# Design review: a minibinder against an ADF-H domain-containing protein

An arginine stands out on this face of the target, an ADF-H domain-containing protein. It projects from a helix, with a charged tip and a long nonpolar stem, near a stretch of chain rich in acidic residues.

Target sequence: MASGIAIADKCVEAYKALSKREYGSIILKINDDMSEVGVDKCMPPSAGDLETEWKNLVSGLPENGCRYIISDFSWKETPTVTKSKIIMILWSAEYAPVRHRTVYAASKESVATKMAVQKSIQAVELEDIAYLAIKRDVTK

Starting minibinder, 73 residues: SRLERLKERFRFLRIRINNLHIEIYILEEELAAASSPGERARLRAAIEARMRQLRYAKASLREVEREIRELEQ

Structure prediction before any mutation:
Amino acid sequence: MASGIAIADKCVEAYKALSKREYGSIILKINDDMSEVGVDKCMPPSAGDLETEWKNLVSGLPENGCRYIISDFSWKETPTVTKSKIIMILWSAEYAPVRHRTVYAASKESVATKMAVQKSIQAVELEDIAYLAIKRDVTK
Amino acid sequence: SRLERLKERFRFLRIRINNLHIEIYILEEELAAASSPGERARLRAAIEARMRQLRYAKASLREVEREIRELEQ
């Protein structure tokens, strides 16, 4: 089901910055009146430990809410080779209002298409998006 | 490992339960807007089917959770 919710131009601008590695991740949020997807936060590219920085990012997700995370997710293929993949996570916390979860689910495909993501993941709790769990998914 | 497969199934079931809640919510909104007795009967049956799936998924989740705890002892 398509929701008809608009994707703000700022989201496309943030994605372009992400694709140029000016950001490492961006977090999108549907506004309170459910009319538009906007930018919630933009995070700098990783400058340190990939797993620790990922843990810090996801620890800020709302326990009672939903978000889209678009990330240039990075991992070490070998000690000297770092690879990355642009992924989308639908954060749909178990205790988020069902109406919010419904709207984010309905808009997911439109956002994924607009952001040209390579892989989509749904998460309802933090263990679903632990660094090693995502690394396992993207390296299959 | 068996533990890793159980954890993947636990994650799958939690996501399925979330999606079933979403489906039921949509069907309930459709029922609230429907006036035809035939359409209302169809929607009630669809909701009941999802409620059965939800109960089964929740029972399965409890079983998987128990098995994980036993292996982690």
């Amino acid at each position: 089901m398509a929701s008809g919710i608009a994707i703000a131009d700022k989201c496309v601008e943030a994605y372009k910055a992400l694709s140029k590695r000016e950001y490492g991740s961006i977090i999108l949020k549907i506004n309170d009146d459910m009319s538009e997807v906007g930018v919630d936060k933009c995070m700098p590219p990783s400058a340190g430990d990939l797993e620790t920085e990922w843990k810090n990012l996801v620890s800020g997700l709302p326990e009672n809410g939903c978000r889209y995370i678009i990330s240039d997710f990075s991992w070490k293929e070998t000690p000297t080779v770092t690879k990355s993949k642009i992924i989308m996570i639908l954060w749909s916390a178990e205790y988020a209002p069902v109406r919010h979860r419904t709207v984010y689910a309905a808009s997911k495909e439109s956002v994924a298409t607009k952001m040209a993501v390579q892989k989509s993941i749904q998460a309802v709790e933090l263990e679903d998006i632990a660094y090693l769990a995502i690394k396992r998914d993207v390296t299959k | 490992s068996r533990l890793e497969r159980l954890k993947e199934r636990f994650r799958f079931l939690r996501i399925r339960i979330n999606n079933l809640h979403i489906e039921i919510y949509i069907l309930e909104e459709e029922l609230a807007a429907a006036s035809s007795p035939g359409e209302r009967a169809r929607l009630r049956a669809a909701i009941e089917a999802r409620m059965r799936q939800l109960r089964y998924a929740k029972a399965s989740l409890r079983e998987v959770e128990r098995e994980i705890r036993e292996l982690e002892q």

All structures and binding effects described here are computed, and none has been checked by experiment.

The binder meets the target with its first helix. Binder N18 hydrogen-bonds to that arginine, target R101, and binder I22, Y25 and I26 cover the surface around target T102. Binder I15 and N19 meet target Q122, while R11 pairs with target D128 and R14 with target E94 and E125.

## Trial 1: position 15

The substitution is I to H at position 15, and the predicted outcome is a loss of affinity. Binder I15 rests against target Q122, whereas the histidine variant has no reliable bound arrangement, so contacts cannot explain the loss. The starting design stays.

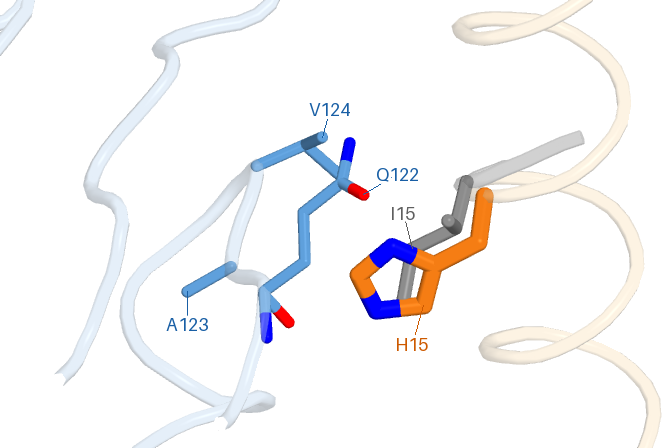
I to H at position 15, overlaid on the earlier pose, with the old side chain gray, the new one orange and target Q122, A123 and V124 blue. Dashes in these pictures mark polar contacts in a single prediction; the description keeps to bonds found in a majority of the models.

## Trial 2: positions 10 and 19

With F to L at position 10 and N to R at position 19, the binder is expected to underperform the starting design. F10 grazes target E125, and N19 hydrogen-bonds to target Q122. The variant's placement is uncertain. A long arginine may fit poorly where a short amide sits, but either substitution could be responsible, and neither is kept.

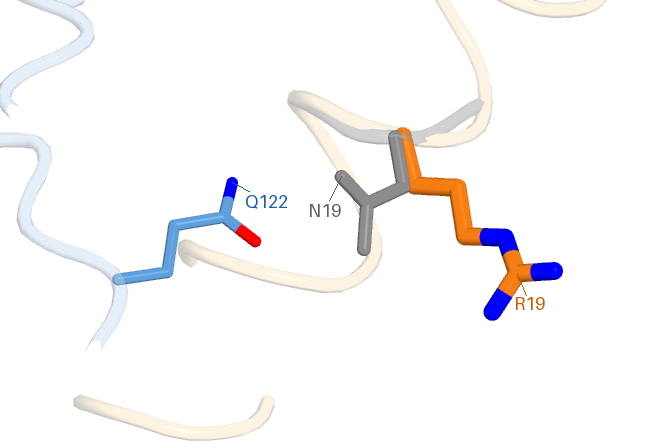
N to R at position 19, overlaid on the earlier pose beside target Q122.

## Trial 3: positions 15 and 21

The variant with I to Y at position 15 and H to Y at position 21 loses predicted affinity. I15 lies against target Q122, and H21 brushes target V98 and R101. The larger rings may be hard to accommodate, though there is no dependable pose to confirm it. Both are dropped.

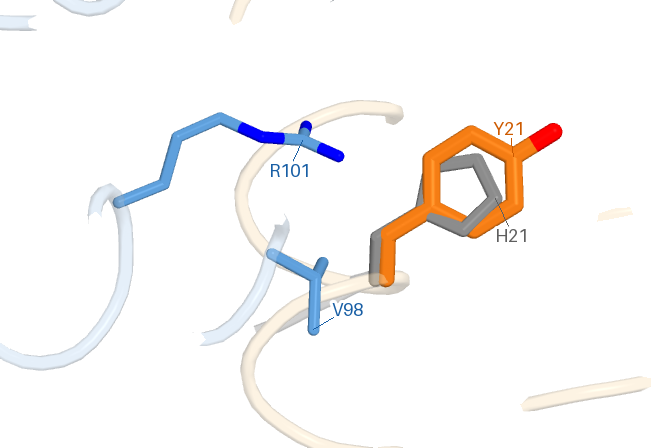
H to Y at position 21, overlaid on the earlier pose beside target V98 and R101.

## Trial 4: positions 10 and 19

Modeled against the target, F to R at position 10 with N to D at position 19 gives a large gain in affinity. Where F10 only skims target E125, R10 forms a salt bridge with target E127. D19 keeps just a light touch on target Q122 in place of the hydrogen bond.

Neighboring contacts shift too. Binder R11 gains a salt bridge to target D137, and R14 trades its bridges to target E94 and E125 for one to E127 while settling against V124. Binder N18 loses its bond to target R101. Added positive charge beside the acidic stretch plausibly helps, but the substitutions are not tested separately. Both carry forward in the best design so far.

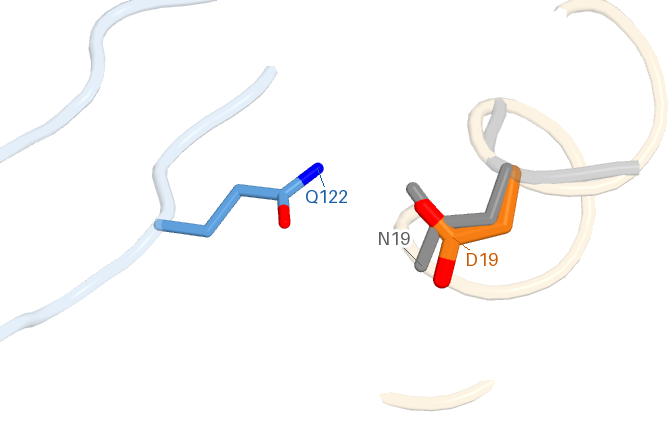
N to D at position 19, with target Q122.

## Trial 5: position 21

According to the structural model, H to E at position 21 increases binding. H21 makes only glancing contact with target V98 and R101, while E21 forms a salt bridge with R101. Binder N18 also switches its hydrogen bond from the backbone of target S92 back to R101. Giving this arginine an acidic partner is the likely benefit, and E21 is kept.

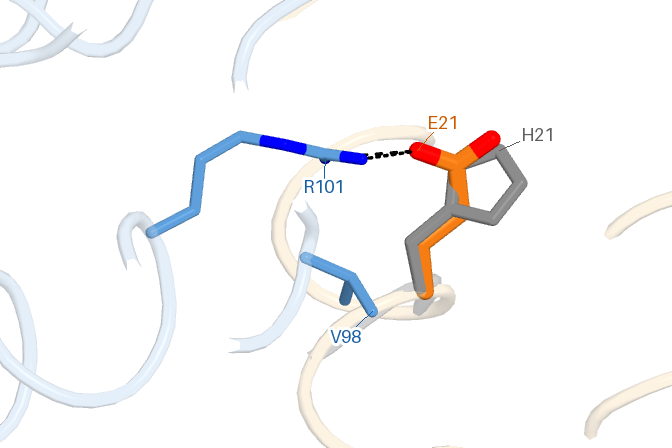
H to E at position 21, with target V98 and R101.

## Trial 6: positions 10 and 25

For R to Q at position 10 with Y to L at position 25, the predicted outcome is a large loss of affinity. Glutamine lacks the charge that pairs R10 with target E127, and leucine offers less surface than the ring lying across target V98, R99 and T102. Either could matter, and the variant cannot be placed reliably. The trial 5 design stands.

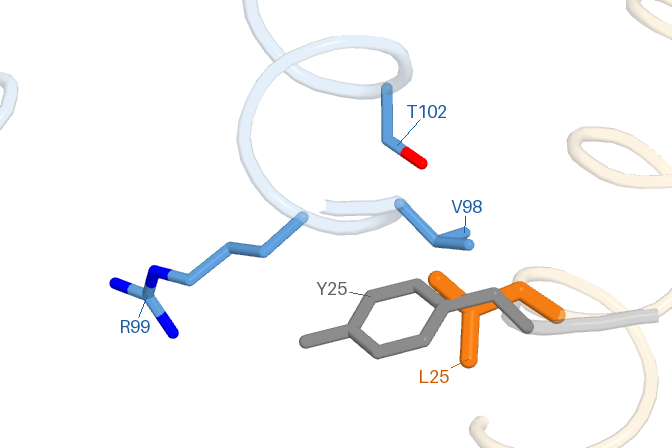
Y to L at position 25, with target V98, R99 and T102.

## Trial 7: position 8

With E to K at position 8, the binder is predicted to track the best design so far closely. Neither side chain holds a lasting contact with the target, which probably explains why charge reversal is tolerated. Binder R14 slips off target V124 at no evident cost. The substitution is not adopted.

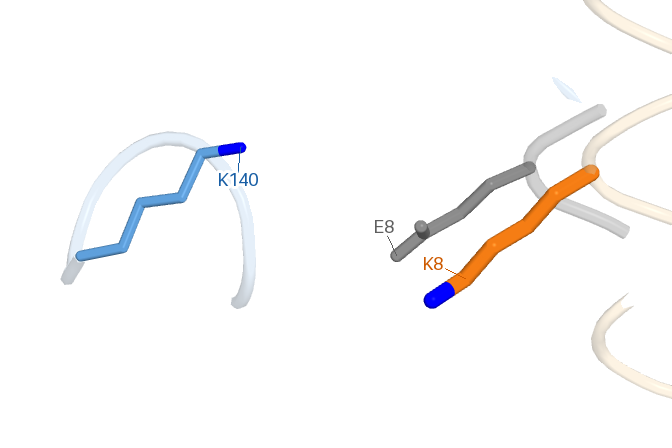
E to K at position 8, with target K140.

## Trial 8: positions 4 and 10

The variant with E to K at position 4 and R to K at position 10 keeps about the same predicted affinity. K10 preserves the salt bridge to target E127, suggesting that either basic residue can serve. E4 has no stable partner, while K4 sits near the like charge of target R136, and binder R14 gains a bridge to target E94. These effects may be small or may cancel. Neither substitution is retained.

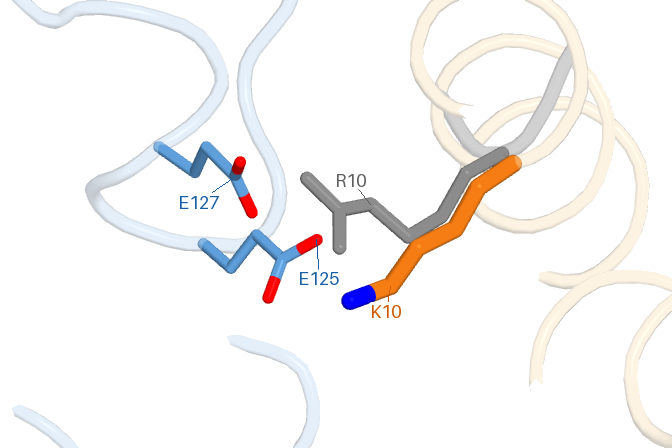
R to K at position 10, with target E125 and E127.

## Trial 9: position 21

Modeled against the target, E to P at position 21 brings a large loss in affinity. The salt bridge to target R101 gives way to faint contact with V98 and R101, and binder R14 leaves target V124. Proline also lacks a backbone NH and probably distorts the helix. New hydrogen bonds from binder N18 to target S92 and R101 apparently cannot compensate, so E21 stays.

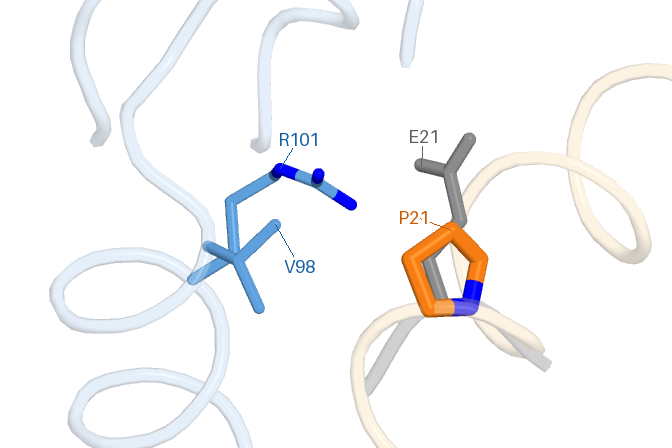
E to P at position 21, with target V98 and R101.

## Trial 10: positions 14 and 22

In the model, R to E at position 14 with I to F at position 22 sharply decreases binding. R14 lies along target V124 and E125 and pairs with E127, so glutamate there would probably be repelled. Phenylalanine may also crowd the space I22 fills against target R101 and T102. No trustworthy pose emerges to test either idea, and both substitutions are discarded.

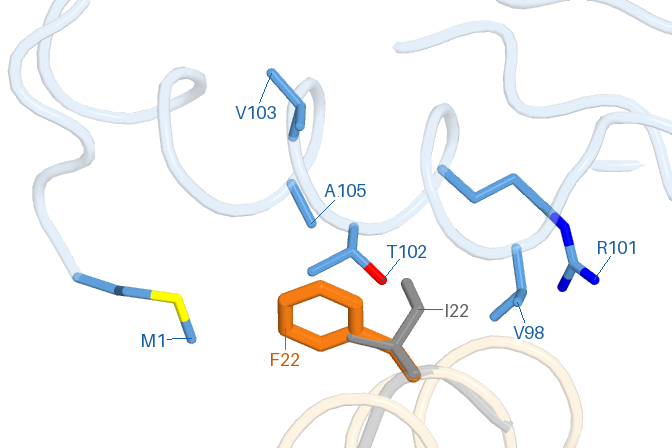
I to F at position 22, overlaid on the earlier pose among target residues including V98, R101, T102 and A105.

## Trial 11: position 65

The substitution is E to K at position 65, and the predicted outcome is essentially unchanged affinity. This position lies on the binder's second helix, where neither residue steadily engages the target. A hydrogen bond from binder D19 to target Q122, present in the best design so far, disappears without apparent penalty. Lysine is not carried forward.

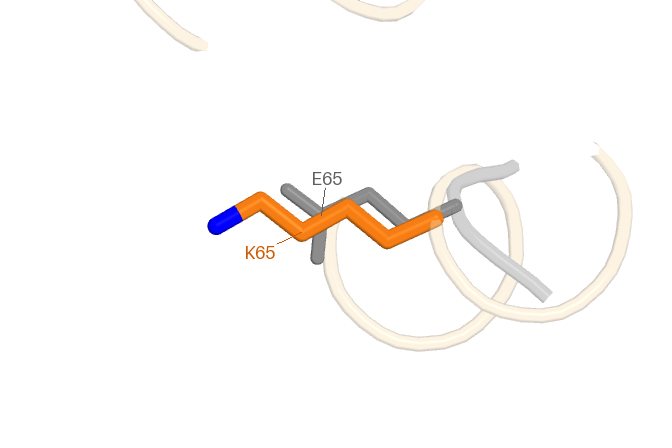
E to K at position 65, with no target residue near enough to draw.

## Trial 12: positions 11 and 14

With R to H at position 11 and R to Q at position 14, the binder is expected to fall far below the best design so far. H11 stays against target D128 and adds a hydrogen bond to it. Q14 still lies on target V124 and E125, but a hydrogen bond to E125 replaces the salt bridge to E127. Binder K7 picks up target E127, and D19 loses its bond to target Q122. Neutral polar groups seem a poor replacement for positive charge on this acidic surface. Both arginines stay.

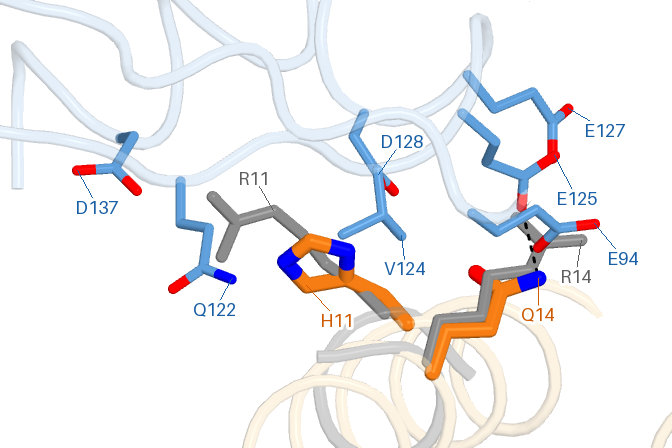
R to H at position 11 and R to Q at position 14, with target residues including V124, E125, E127 and D128.

## Trial 13: positions 15 and 65

The variant with I to H at position 15 and E to M at position 65 gains predicted affinity. I15 by now only brushes target Q122 and V124, whereas H15 fits against both and reaches D128, forming a hydrogen bond with it. Binder R14 loses its contact with target V124, and position 65 still has no steady partner.

The contacts point to histidine, although a contribution from M65 cannot be excluded. The same histidine lowers predicted affinity in trial 1, so its value appears to depend on the rest of the sequence. Both substitutions join the best design so far.

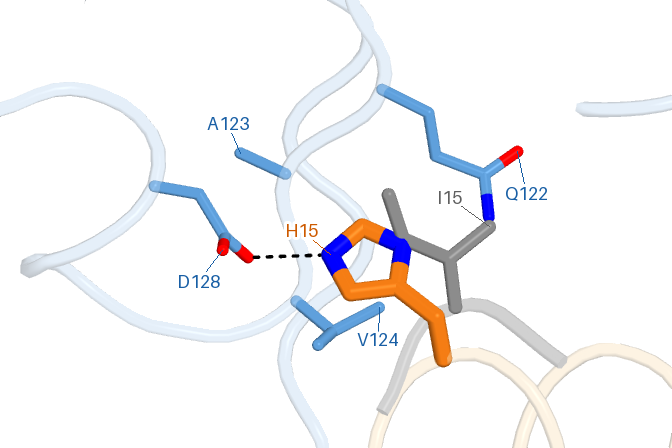
I to H at position 15, with target Q122, A123, V124 and D128.

## Trial 14: positions 11 and 22

Modeled against the target, R to L at position 11 with I to L at position 22 shows a large loss in affinity. R11 now forms a salt bridge with target D128, which L11 hardly reaches. L22 meets target R101 and T102 as I22 does. The missing charge pair is the more visible explanation, but leucine's different branching at position 22 could also matter. Neither is kept.

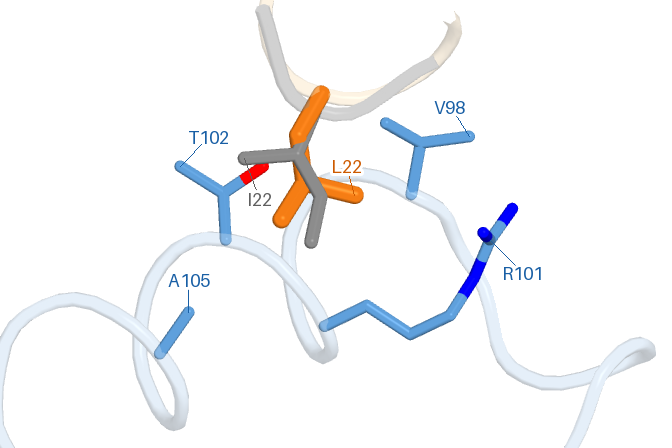
I to L at position 22, with target V98, R101, T102 and A105.

## Trial 15: position 11

According to the structural model, R to E at position 11 greatly decreases binding. The variant has no convincing bound pose, but replacing the partner of target D128 with another acid probably turns attraction into repulsion. This trial isolates position 11 and agrees with the losses seen in variants carrying histidine or leucine there. R11 remains.

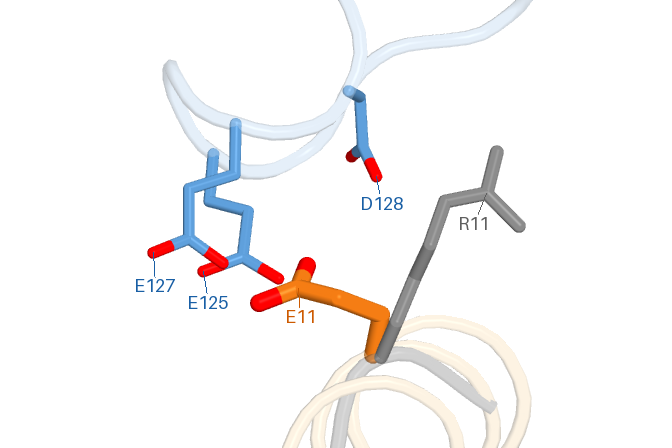
R to E at position 11, overlaid on the earlier pose beside target E125, E127 and D128.

## Trial 16: positions 21 and 26

For E to K at position 21 with I to L at position 26, the predicted outcome is a large loss of affinity. K21 puts positive charge beside target R101, where E21 forms a salt bridge. L26 retains the contact I26 makes with target T102. Repulsion is the likelier cause, though the pairing leaves that unproven. Both are dropped.

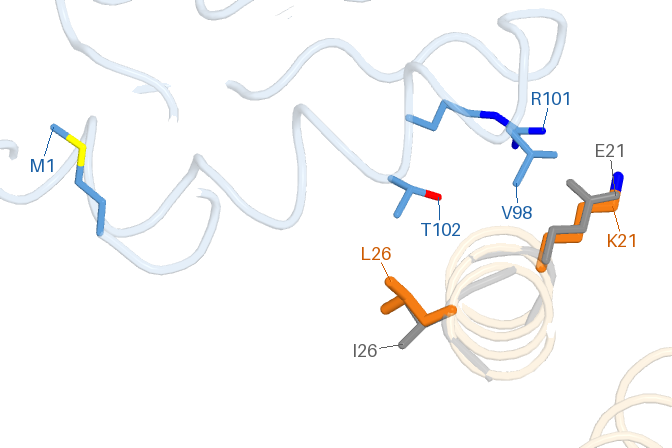
E to K at position 21 and I to L at position 26, with target M1, V98, R101 and T102.

## The final design and what the target favors

The best design overall comes from trial 13: SRLERLKERRRFLRHRINDLEIEIYILEEELAAASSPGERARLRAAIEARMRQLRYAKASLREVMREIRELEQ

It differs from the start at R10, H15, D19, E21 and M65. It is predicted to bind far better, and its interface is modeled with confidence.

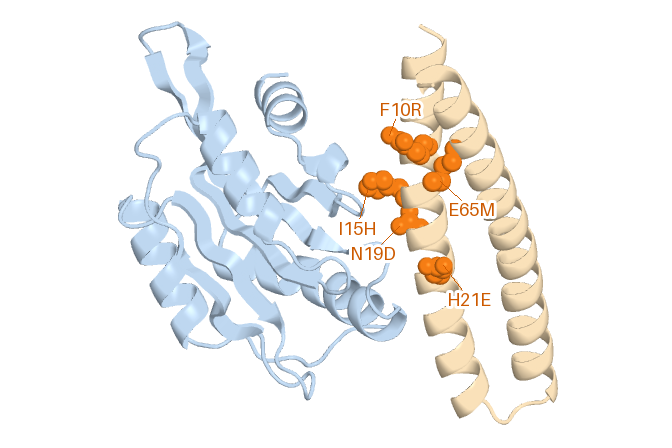
The final complex, with the target pale blue, the binder pale orange and the side chains that differ from the start as orange spheres.

The predictions favor a helix whose charges complement the target's. Facing the acidic stretch, binder R10, R11 and R14 pair with target E127, D128 and E125, respectively, and lysine appears acceptable at position 10. In this setting, H15 adds close contact and a hydrogen bond to target D128. Farther along, target R101 favors an acid at binder position 21, accompanied by a hydrogen bond from N18.

Binder I22, Y25 and I26 supply nonpolar and aromatic surface around target T102. They are sensible to retain, although each is changed only alongside another substitution. The separate value of D19 and M65 is unknown, and charge reversals at positions 8 and 65 make little predicted difference. The predictions argue against removing or reversing the positive charge at positions 11 and 14, placing a basic residue opposite target R101, and putting proline in the binding helix.